# Tuning a nanobody against ACP phosphodiesterase

The target is an ACP phosphodiesterase from Actinomycetes.

Target sequence: MTYKVAYIIGSLSSTSVNRKLVGAMIADAPQDLEFVEANFSQFPLYSPDLEADYPQVATEFKTILEEADAVLIASPEYDRSIPGGLKNAIDWMGRPWGSNPIGGKPLYVVGASVGSVGAALGQAAVRQTLSFFNPLNMTQPEMFLQANADSFGEDGRFVDAGTQAFVKSAVEAFAEFIRRHA

Starting nanobody: QVQLQESGGGLVQAGDSLRLSCAASGRTFSINAMGWFRQAPGKEREFVAASSVFTLYADSVKGRFTISRNNAKNTVYLQMNSLKPEDTAVYYCVATLRFNPDSFRRGRSRAYWGQGTQVTVSS

Modelled complex:
Amino acid sequence: MTYKVAYIIGSLSSTSVNRKLVGAMIADAPQDLEFVEANFSQFPLYSPDLEADYPQVATEFKTILEEADAVLIASPEYDRSIPGGLKNAIDWMGRPWGSNPIGGKPLYVVGASVGSVGAALGQAAVRQTLSFFNPLNMTQPEMFLQANADSFGEDGRFVDAGTQAFVKSAVEAFAEFIRRHA
Amino acid sequence: QVQLQESGGGLVQAGDSLRLSCAASGRTFSINAMGWFRQAPGKEREFVAASSVFTLYADSVKGRFTISRNNAKNTVYLQMNSLKPEDTAVYYCVATLRFNPDSFRRGRSRAYWGQGTQVTVSS
């Protein structure tokens, strides 16, 4: 049996270390996890005025989450908090009223930054924001990684073998969490 | 559903370059990975390259072939440099909605396939 994991990358930068972090997680993921990106790069800023002509890109994003068995979010930390683009995507995710594509689903929030605290406050803000949707938050292991572009090899993995071993063990823990709660 | 259209195949000499293109249409927003397989006459279909959150290459093409993707056009490209007669094959574009690198490389992913484009490399 395979499990669908929707992943959201909280940064829109073309050089996003969090996109690379998800790549490293996927590179060593168990074969029963299959990954699909839920992308928010084309979302307009949320306004209730736009709900009458609901953006197709927001519908597509929610469809990916709805069809998924689990959600993985890799978030940077902008200004000690959740990135604005990611918060905007979450605004759309909860609309129209009653919308909840992640309720009851396994959720794992991870992150990396060039700073030594590994986007910990950004991740905390993401978890707090998403608590409104009542997901099954996998709280351990915590993944607060310091990384830059040079941290990753051509195969997508962390160059440092110890770091990649930790990442592999974390994605294995997430797979076990998904299997237990699916 | 997704339809794939390959182009750019042809006849070239050893050492030449060739660029393949594959355009996707249909329900393209759900495509997570695109890539290429090839099949030489009398041989099994084999993995060439994939583009998803990272890129993968078969050992036989690494350093010579480059995969790239234009998401705005839902198109994947395969730049093939330093072509050898061994590269002669029908090249198939592949797209999958969900990505696992081991499953994709082994051709076990549920995937959409193009009709193929012939690449012939003469000595």

Numbering runs sequentially along each chain, without an antibody scheme. All structures and outcomes here are computed, not measured.

The nanobody's CDR3 lies along a target strand, with binder Arg98 salt-bridged to Glu34 and the Phe99 backbone hydrogen-bonded to Phe35. CDR2's Val53 and Phe54 cover the target helix around Gly23 and Ile26. In CDR1, Asn32 hydrogen-bonds to target Tyr7, while Arg27 and Phe29 reach a second helix.

Each variant is built on the reference, the best design so far, and compared with it. Swapped residues are always the binder's, and their partners the target's.

## 1. Ser30→Gly/Leu97→Asn

Ser30 grazes Val36, and Leu97 brushes Phe35 and Val36. Is the binder improved by Ser30→Gly/Leu97→Asn?

Prediction: It appears so. Asn97 settles against Val36, Gly30 skims Val36, Glu37 and Ile64, and binder Asn100 gains contact with Gln31. Smaller residues may allow a closer fit, though neither swap can be credited alone. Both enter the reference.

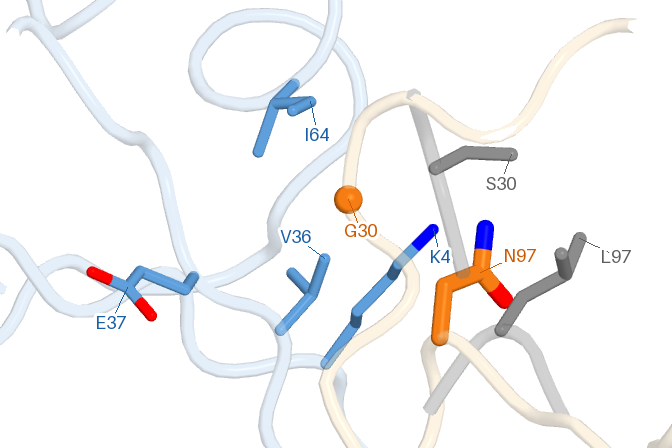
Ser30→Gly/Leu97→Asn near Val36, Glu37 and Ile64, with old side chains gray, new ones orange and target residues blue. Dashes in these pictures mark polar contacts in a single prediction; the discussion ignores those that don't recur across predictions.

## 2. Asn97→Thr/Phe99→Leu

Asn97 touches Val36, while Phe99 rests on Ile26 and pairs backbones with Phe35. How is binding affected by Asn97→Thr/Phe99→Leu?

Prediction: Very negatively. No reliable pose emerges. Leucine may fill the space beside Ile26 less well than a ring, but threonine could also be responsible.

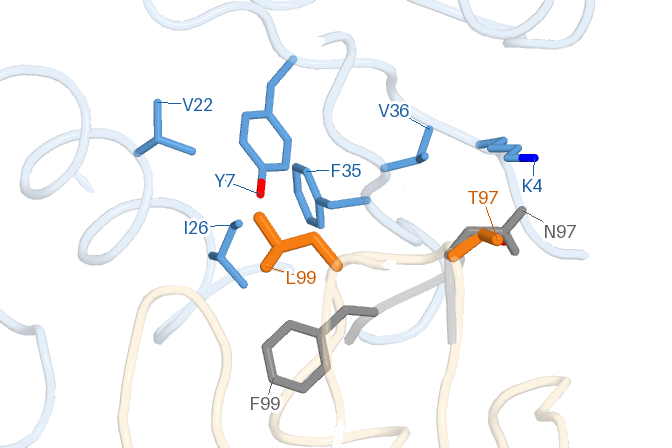
Asn97→Thr/Phe99→Leu laid onto the reference pose, near target Ile26, Phe35 and Val36.

## 3. Asn100→Leu

Asn100 hydrogen-bonds to the backbone of Pro30 and Leu33 and touches Gln31. If you tried Asn100→Leu, what would you anticipate?

Prediction: A steep decline. The model cannot place the binder with confidence. Leucine is similar in size but its side chain makes no hydrogen bonds, suggesting that the amide anchors CDR3.

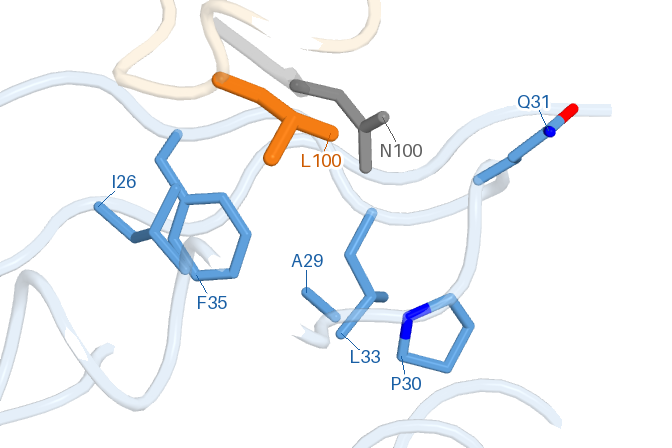
Asn100→Leu laid onto the reference pose, near target Pro30, Gln31 and Leu33.

## 4. Asn32→Met/Arg98→Ile

Asn32 hydrogen-bonds to Tyr7 and the Phe35 backbone. Arg98 pairs with Glu34 but also lies against the like-charged Lys4. What would you expect Asn32→Met/Arg98→Ile to do to binding?

Prediction: Probably weaken it greatly. The pose becomes uncertain. Both positions give up polar contacts, and these hydrophobic shapes presumably fail to compensate. Their effects cannot be separated.

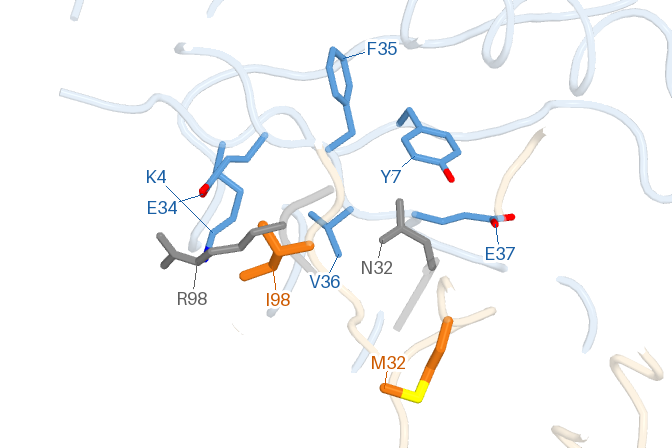
Asn32→Met/Arg98→Ile beside target Lys4, Tyr7, Glu34 and Phe35.

## 5. Arg98→Glu

Arg98 sits between positive Lys4 and negative Glu34. Is the binder improved by Arg98→Glu?

Prediction: It appears not; binding worsens sharply, with no dependable pose. Glutamate might complement Lys4, but it probably repels Glu34 and covers less surface.

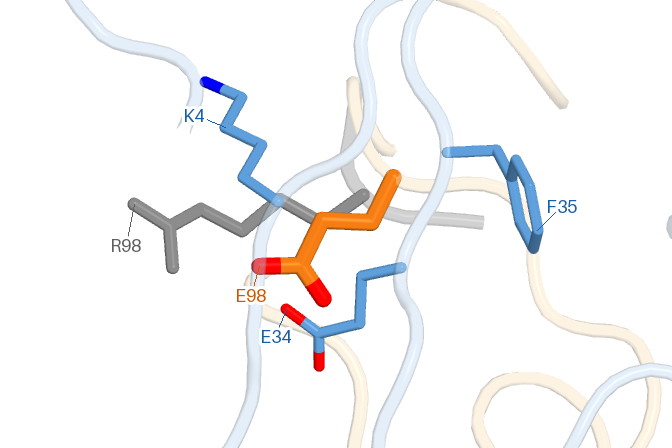
Arg98→Glu laid onto the reference pose, near target Lys4 and Glu34.

## 6. Phe29→Trp

Phe29 leans on Glu60 in the second helix. How is binding affected by Phe29→Trp?

Prediction: It isn't, really. Trp29 reaches Thr63 and Ile64 as well as Glu60, so a larger ring seems to fit without adding much. Phenylalanine stays.

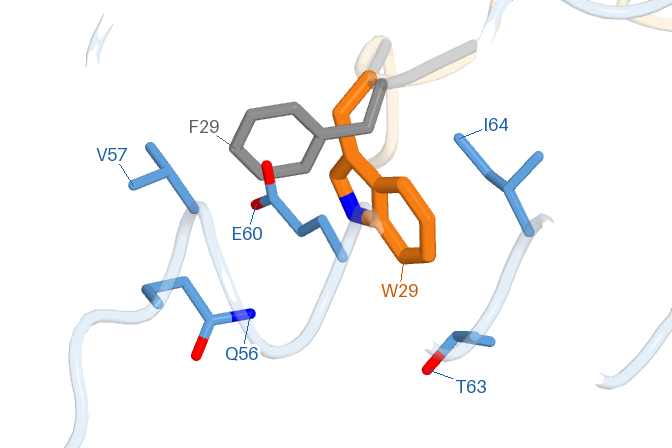
Phe29→Trp against target Glu60, Thr63 and Ile64.

## 7. Arg27→His/Asn97→Ile

In the reference, Arg27 only grazes Thr63, and Asn97 meets Val36. What would you anticipate from Arg27→His/Asn97→Ile?

Prediction: A large decline. No convincing complex forms. Like threonine earlier, isoleucine branches close to the backbone, which may suit position 97 poorly, but neither is tested alone.

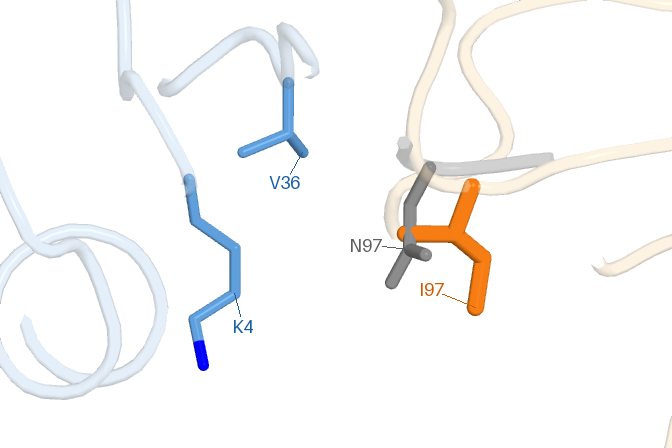
The Asn97→Ile swap near target Lys4 and Val36.

## 8. Arg106→Leu

Arg106, in CDR3, makes only glancing contact with Gln31. What, if anything, should Arg106→Leu do to binding?

Prediction: Probably weaken it badly. The binder has no trustworthy placement. So slight a contact does not explain this; arginine may help hold the loop's shape.

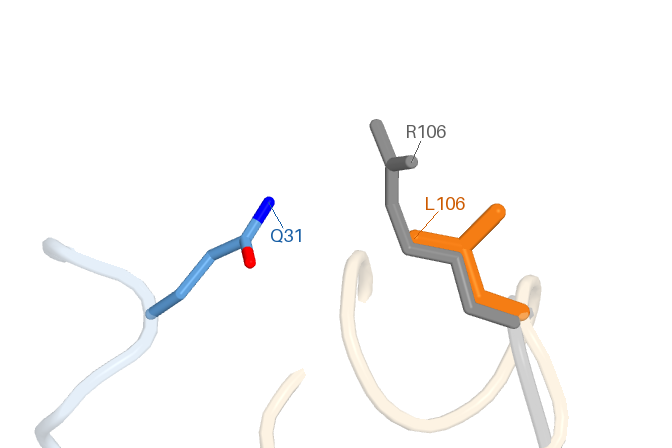
Arg106→Leu near target Gln31.

## 9. Asn32→Val/Arg98→Phe

Asn32 bonds to Tyr7 and Phe35, and Arg98 spans Lys4 and Glu34. Is the binder improved by Asn32→Val/Arg98→Phe?

Prediction: It appears not; little changes. Val32 contacts Tyr7 and Val36, Phe98 covers Lys4, Glu34 and Val36, and binder Val53 picks up Tyr7 and Ile26. New packing may offset the lost polar bonds, so the salt bridge looks dispensable. The reference stands.

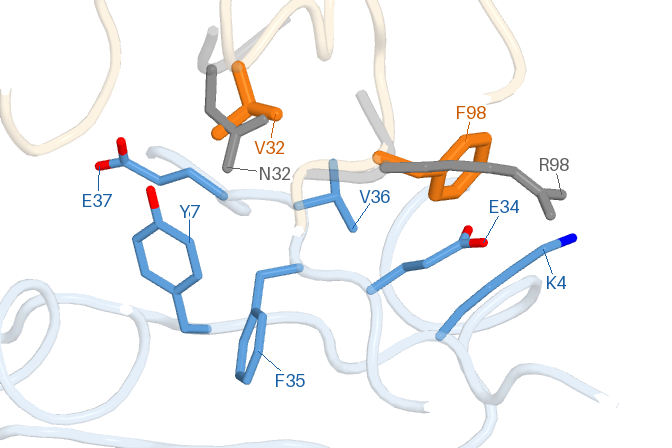
Asn32→Val/Arg98→Phe beside target Lys4, Tyr7, Glu34 and Val36.

## 10. Arg98→Tyr

Arg98 still has its salt bridge to Glu34 and its like-charged neighbor, Lys4. How is binding affected by Arg98→Tyr alone?

Prediction: Positively. Tyr98 lies across Lys4, Glu34, Phe35 and Val36. A flat, neutral ring probably suits this mixed-charge surface, covering more strand while repelling neither charge. It joins the reference.

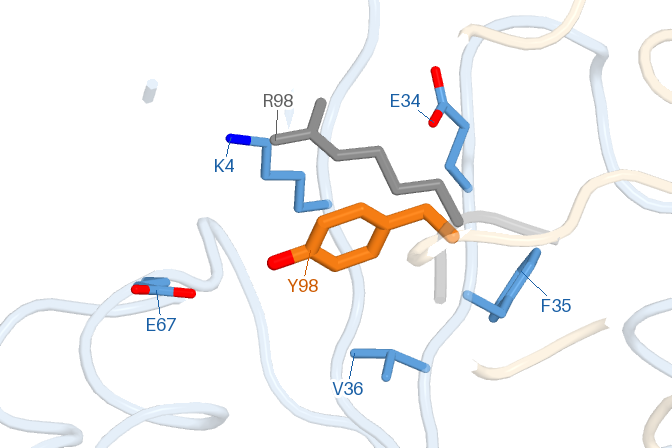
Arg98→Tyr over target Lys4, Glu34, Phe35 and Val36.

## 11. Tyr98→Asp/Pro101→Arg

Tyr98 covers that strand surface, and Pro101 sits against Ile26 and Ala27. What would you anticipate from Tyr98→Asp/Pro101→Arg?

Prediction: A severe decline. The model finds no secure pose. Aspartate would put an acid near Glu34, and arginine replaces a rigid residue on a nonpolar patch. Either could be costly.

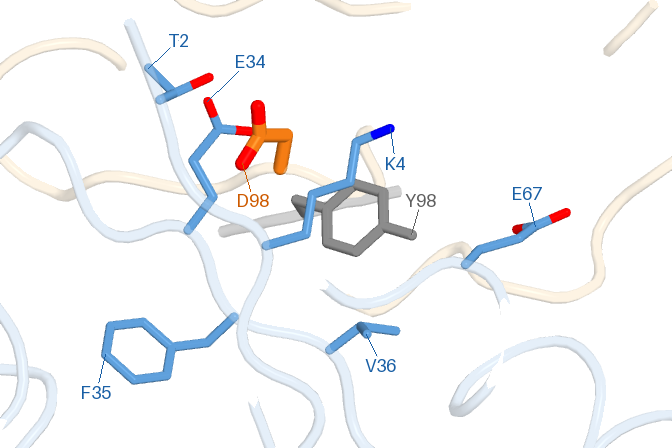
The Tyr98→Asp swap laid onto the reference pose, near target Lys4, Glu34 and Val36.

## 12. Asn32→Asp

Asn32 now hydrogen-bonds to Tyr7 and touches Val36. What would you expect Asn32→Asp to do to binding?

Prediction: Probably strengthen it. Asp32 keeps both contacts, nestles against Tyr7 and adds a hydrogen bond to the Glu37 backbone. Binder Val53 gains Arg19, while Asn100 loses Gln31. A carboxylate is a strong acceptor, which likely suits a tyrosine hydroxyl and a backbone NH. Asp32 is carried forward.

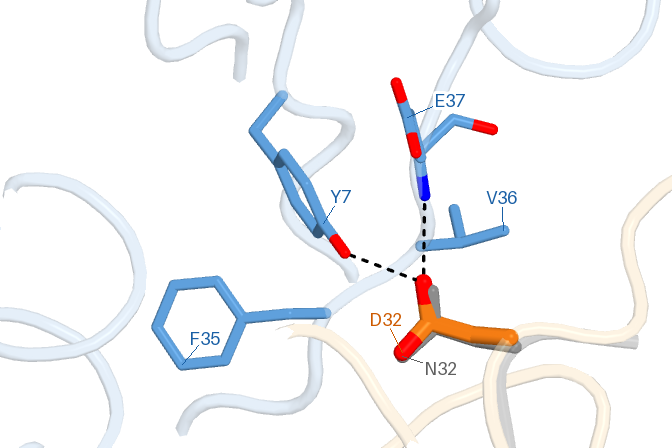
Asn32→Asp beside target Tyr7, Val36 and Glu37.

## 13. Tyr98→Asp/Pro101→Val

Tyr98 stretches from Lys4 to Val36, and Pro101 touches Ile26. Is the binder improved by Tyr98→Asp/Pro101→Val?

Prediction: It appears not; binding worsens greatly, and the pose is unresolved. Together with the glutamate result, this casts suspicion on acids at 98, though losing proline may also matter.

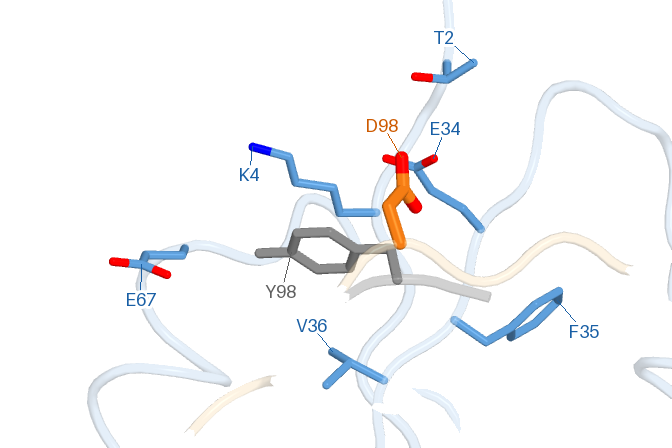
The Tyr98→Asp swap laid onto the reference pose, near target Glu34, Phe35 and Val36.

## 14. Asp32→Pro

Asp32 hydrogen-bonds to Tyr7 and the Glu37 backbone and touches Val36. How is binding affected by Asp32→Pro?

Prediction: Negatively. Pro32 retains only Val36. Binder Val53 trades Arg19 for Ile26 and Asn100 regains Gln31, but this apparently cannot repay the lost hydrogen bonds.

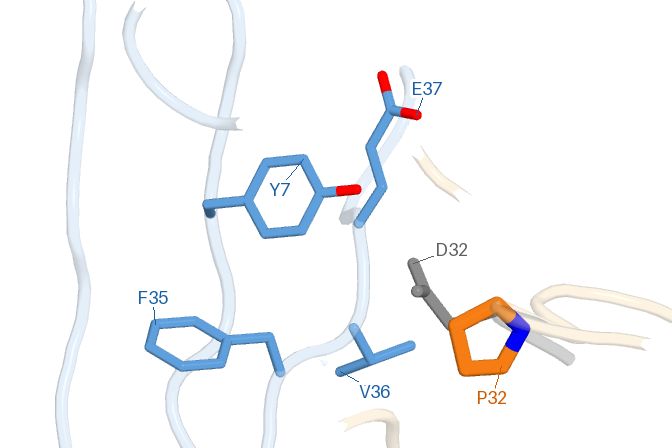
Asp32→Pro beside target Tyr7, Val36 and Glu37.

## 15. Arg110→Gln

Arg110, late in CDR3, has no consistent contact with the target. What would you anticipate from Arg110→Gln?

Prediction: Essentially no change. Gln110 also stays clear of the target, which probably explains the indifference. Arginine remains.

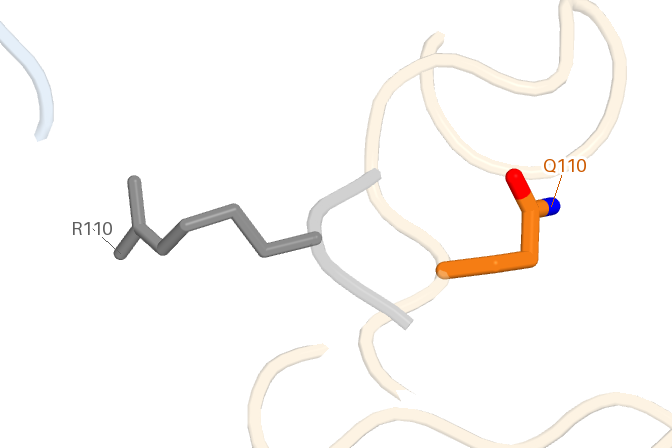
Arg110→Gln with the old binder laid onto the new pose and no target residue close enough to draw.

## 16. Phe29→Leu

In the current reference, Phe29 touches Glu60, Thr63 and Ile64. What would you expect Phe29→Leu to do to binding?

Prediction: Probably weaken it. Leu29 reaches only Glu60, and binder Asp32 no longer packs against Tyr7. Leucine is hydrophobic but seems too small to span this helix face.

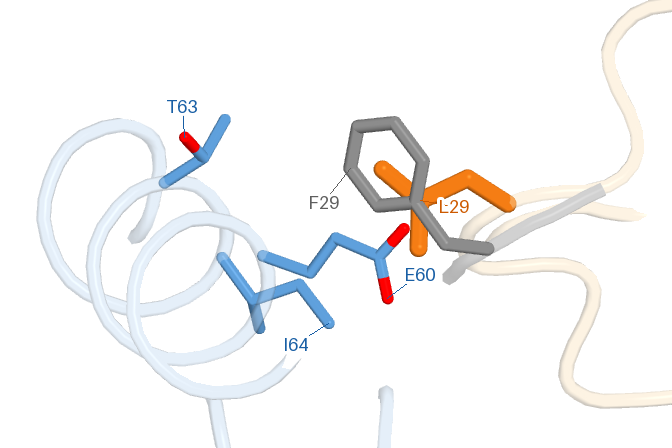
Phe29→Leu against target Glu60, Thr63 and Ile64.

## 17. Phe29→Lys

Phe29's ring lies beside acidic Glu60 as well as Thr63 and Ile64. Is the binder improved by Phe29→Lys?

Prediction: It appears not; binding worsens considerably. Lys29 touches only Glu60, without a salt bridge. Binder Asp32 loses its packing against Tyr7, though Asn100 regains Gln31. The site seems to value a broad ring over an opposite charge.

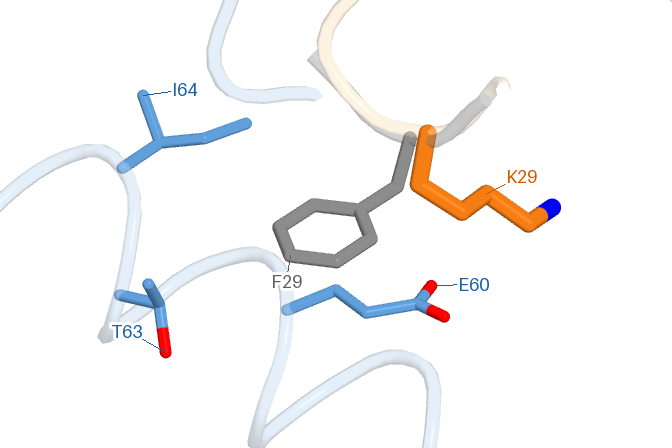
Phe29→Lys against target Glu60, Thr63 and Ile64.

## What this target wants

The best design is variant 12, carrying Ser30→Gly/Asn32→Asp/Leu97→Asn/Arg98→Tyr. It is predicted to bind far better than the start, with a confidently modelled interface.

Final nanobody: QVQLQESGGGLVQAGDSLRLSCAASGRTFGIDAMGWFRQAPGKEREFVAASSVFTLYADSVKGRFTISRNNAKNTVYLQMNSLKPEDTAVYYCVATNYFNPDSFRRGRSRAYWGQGTQVTVSS

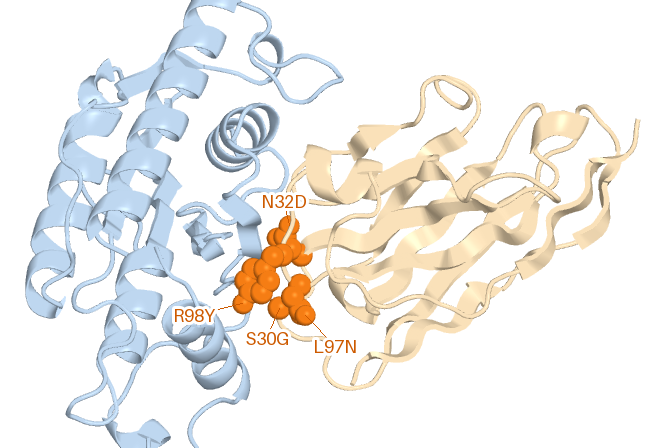
The final complex, with the target pale blue, the binder pale orange and side chains that differ from the start as orange spheres.

The predictions favor aromatic rings at two binder positions: tyrosine at 98, across target Lys4 and Glu34 to Val36, and phenylalanine or tryptophan at 29, against the Glu60 to Ile64 helix. They also favor compact polar residues that bond to target backbone: Asp32 at Glu37, with a further bond to Tyr7, and Asn100 at Pro30 and Leu33.

Binder Phe99 and Pro101 cover target Ile26 and look worth keeping, as do Gly30 and Asn97, though all four are changed only in pairs. Val53 and Phe54 contact the Gly23 helix but go untested. Arg106, which hydrogen-bonds to target Gln31 in the final model, appears sensitive, whereas position 110 tolerates glutamine.

The predictions argue against acids at binder position 98, leucine or lysine at 29, proline at 32, and leucine at 100 or 106.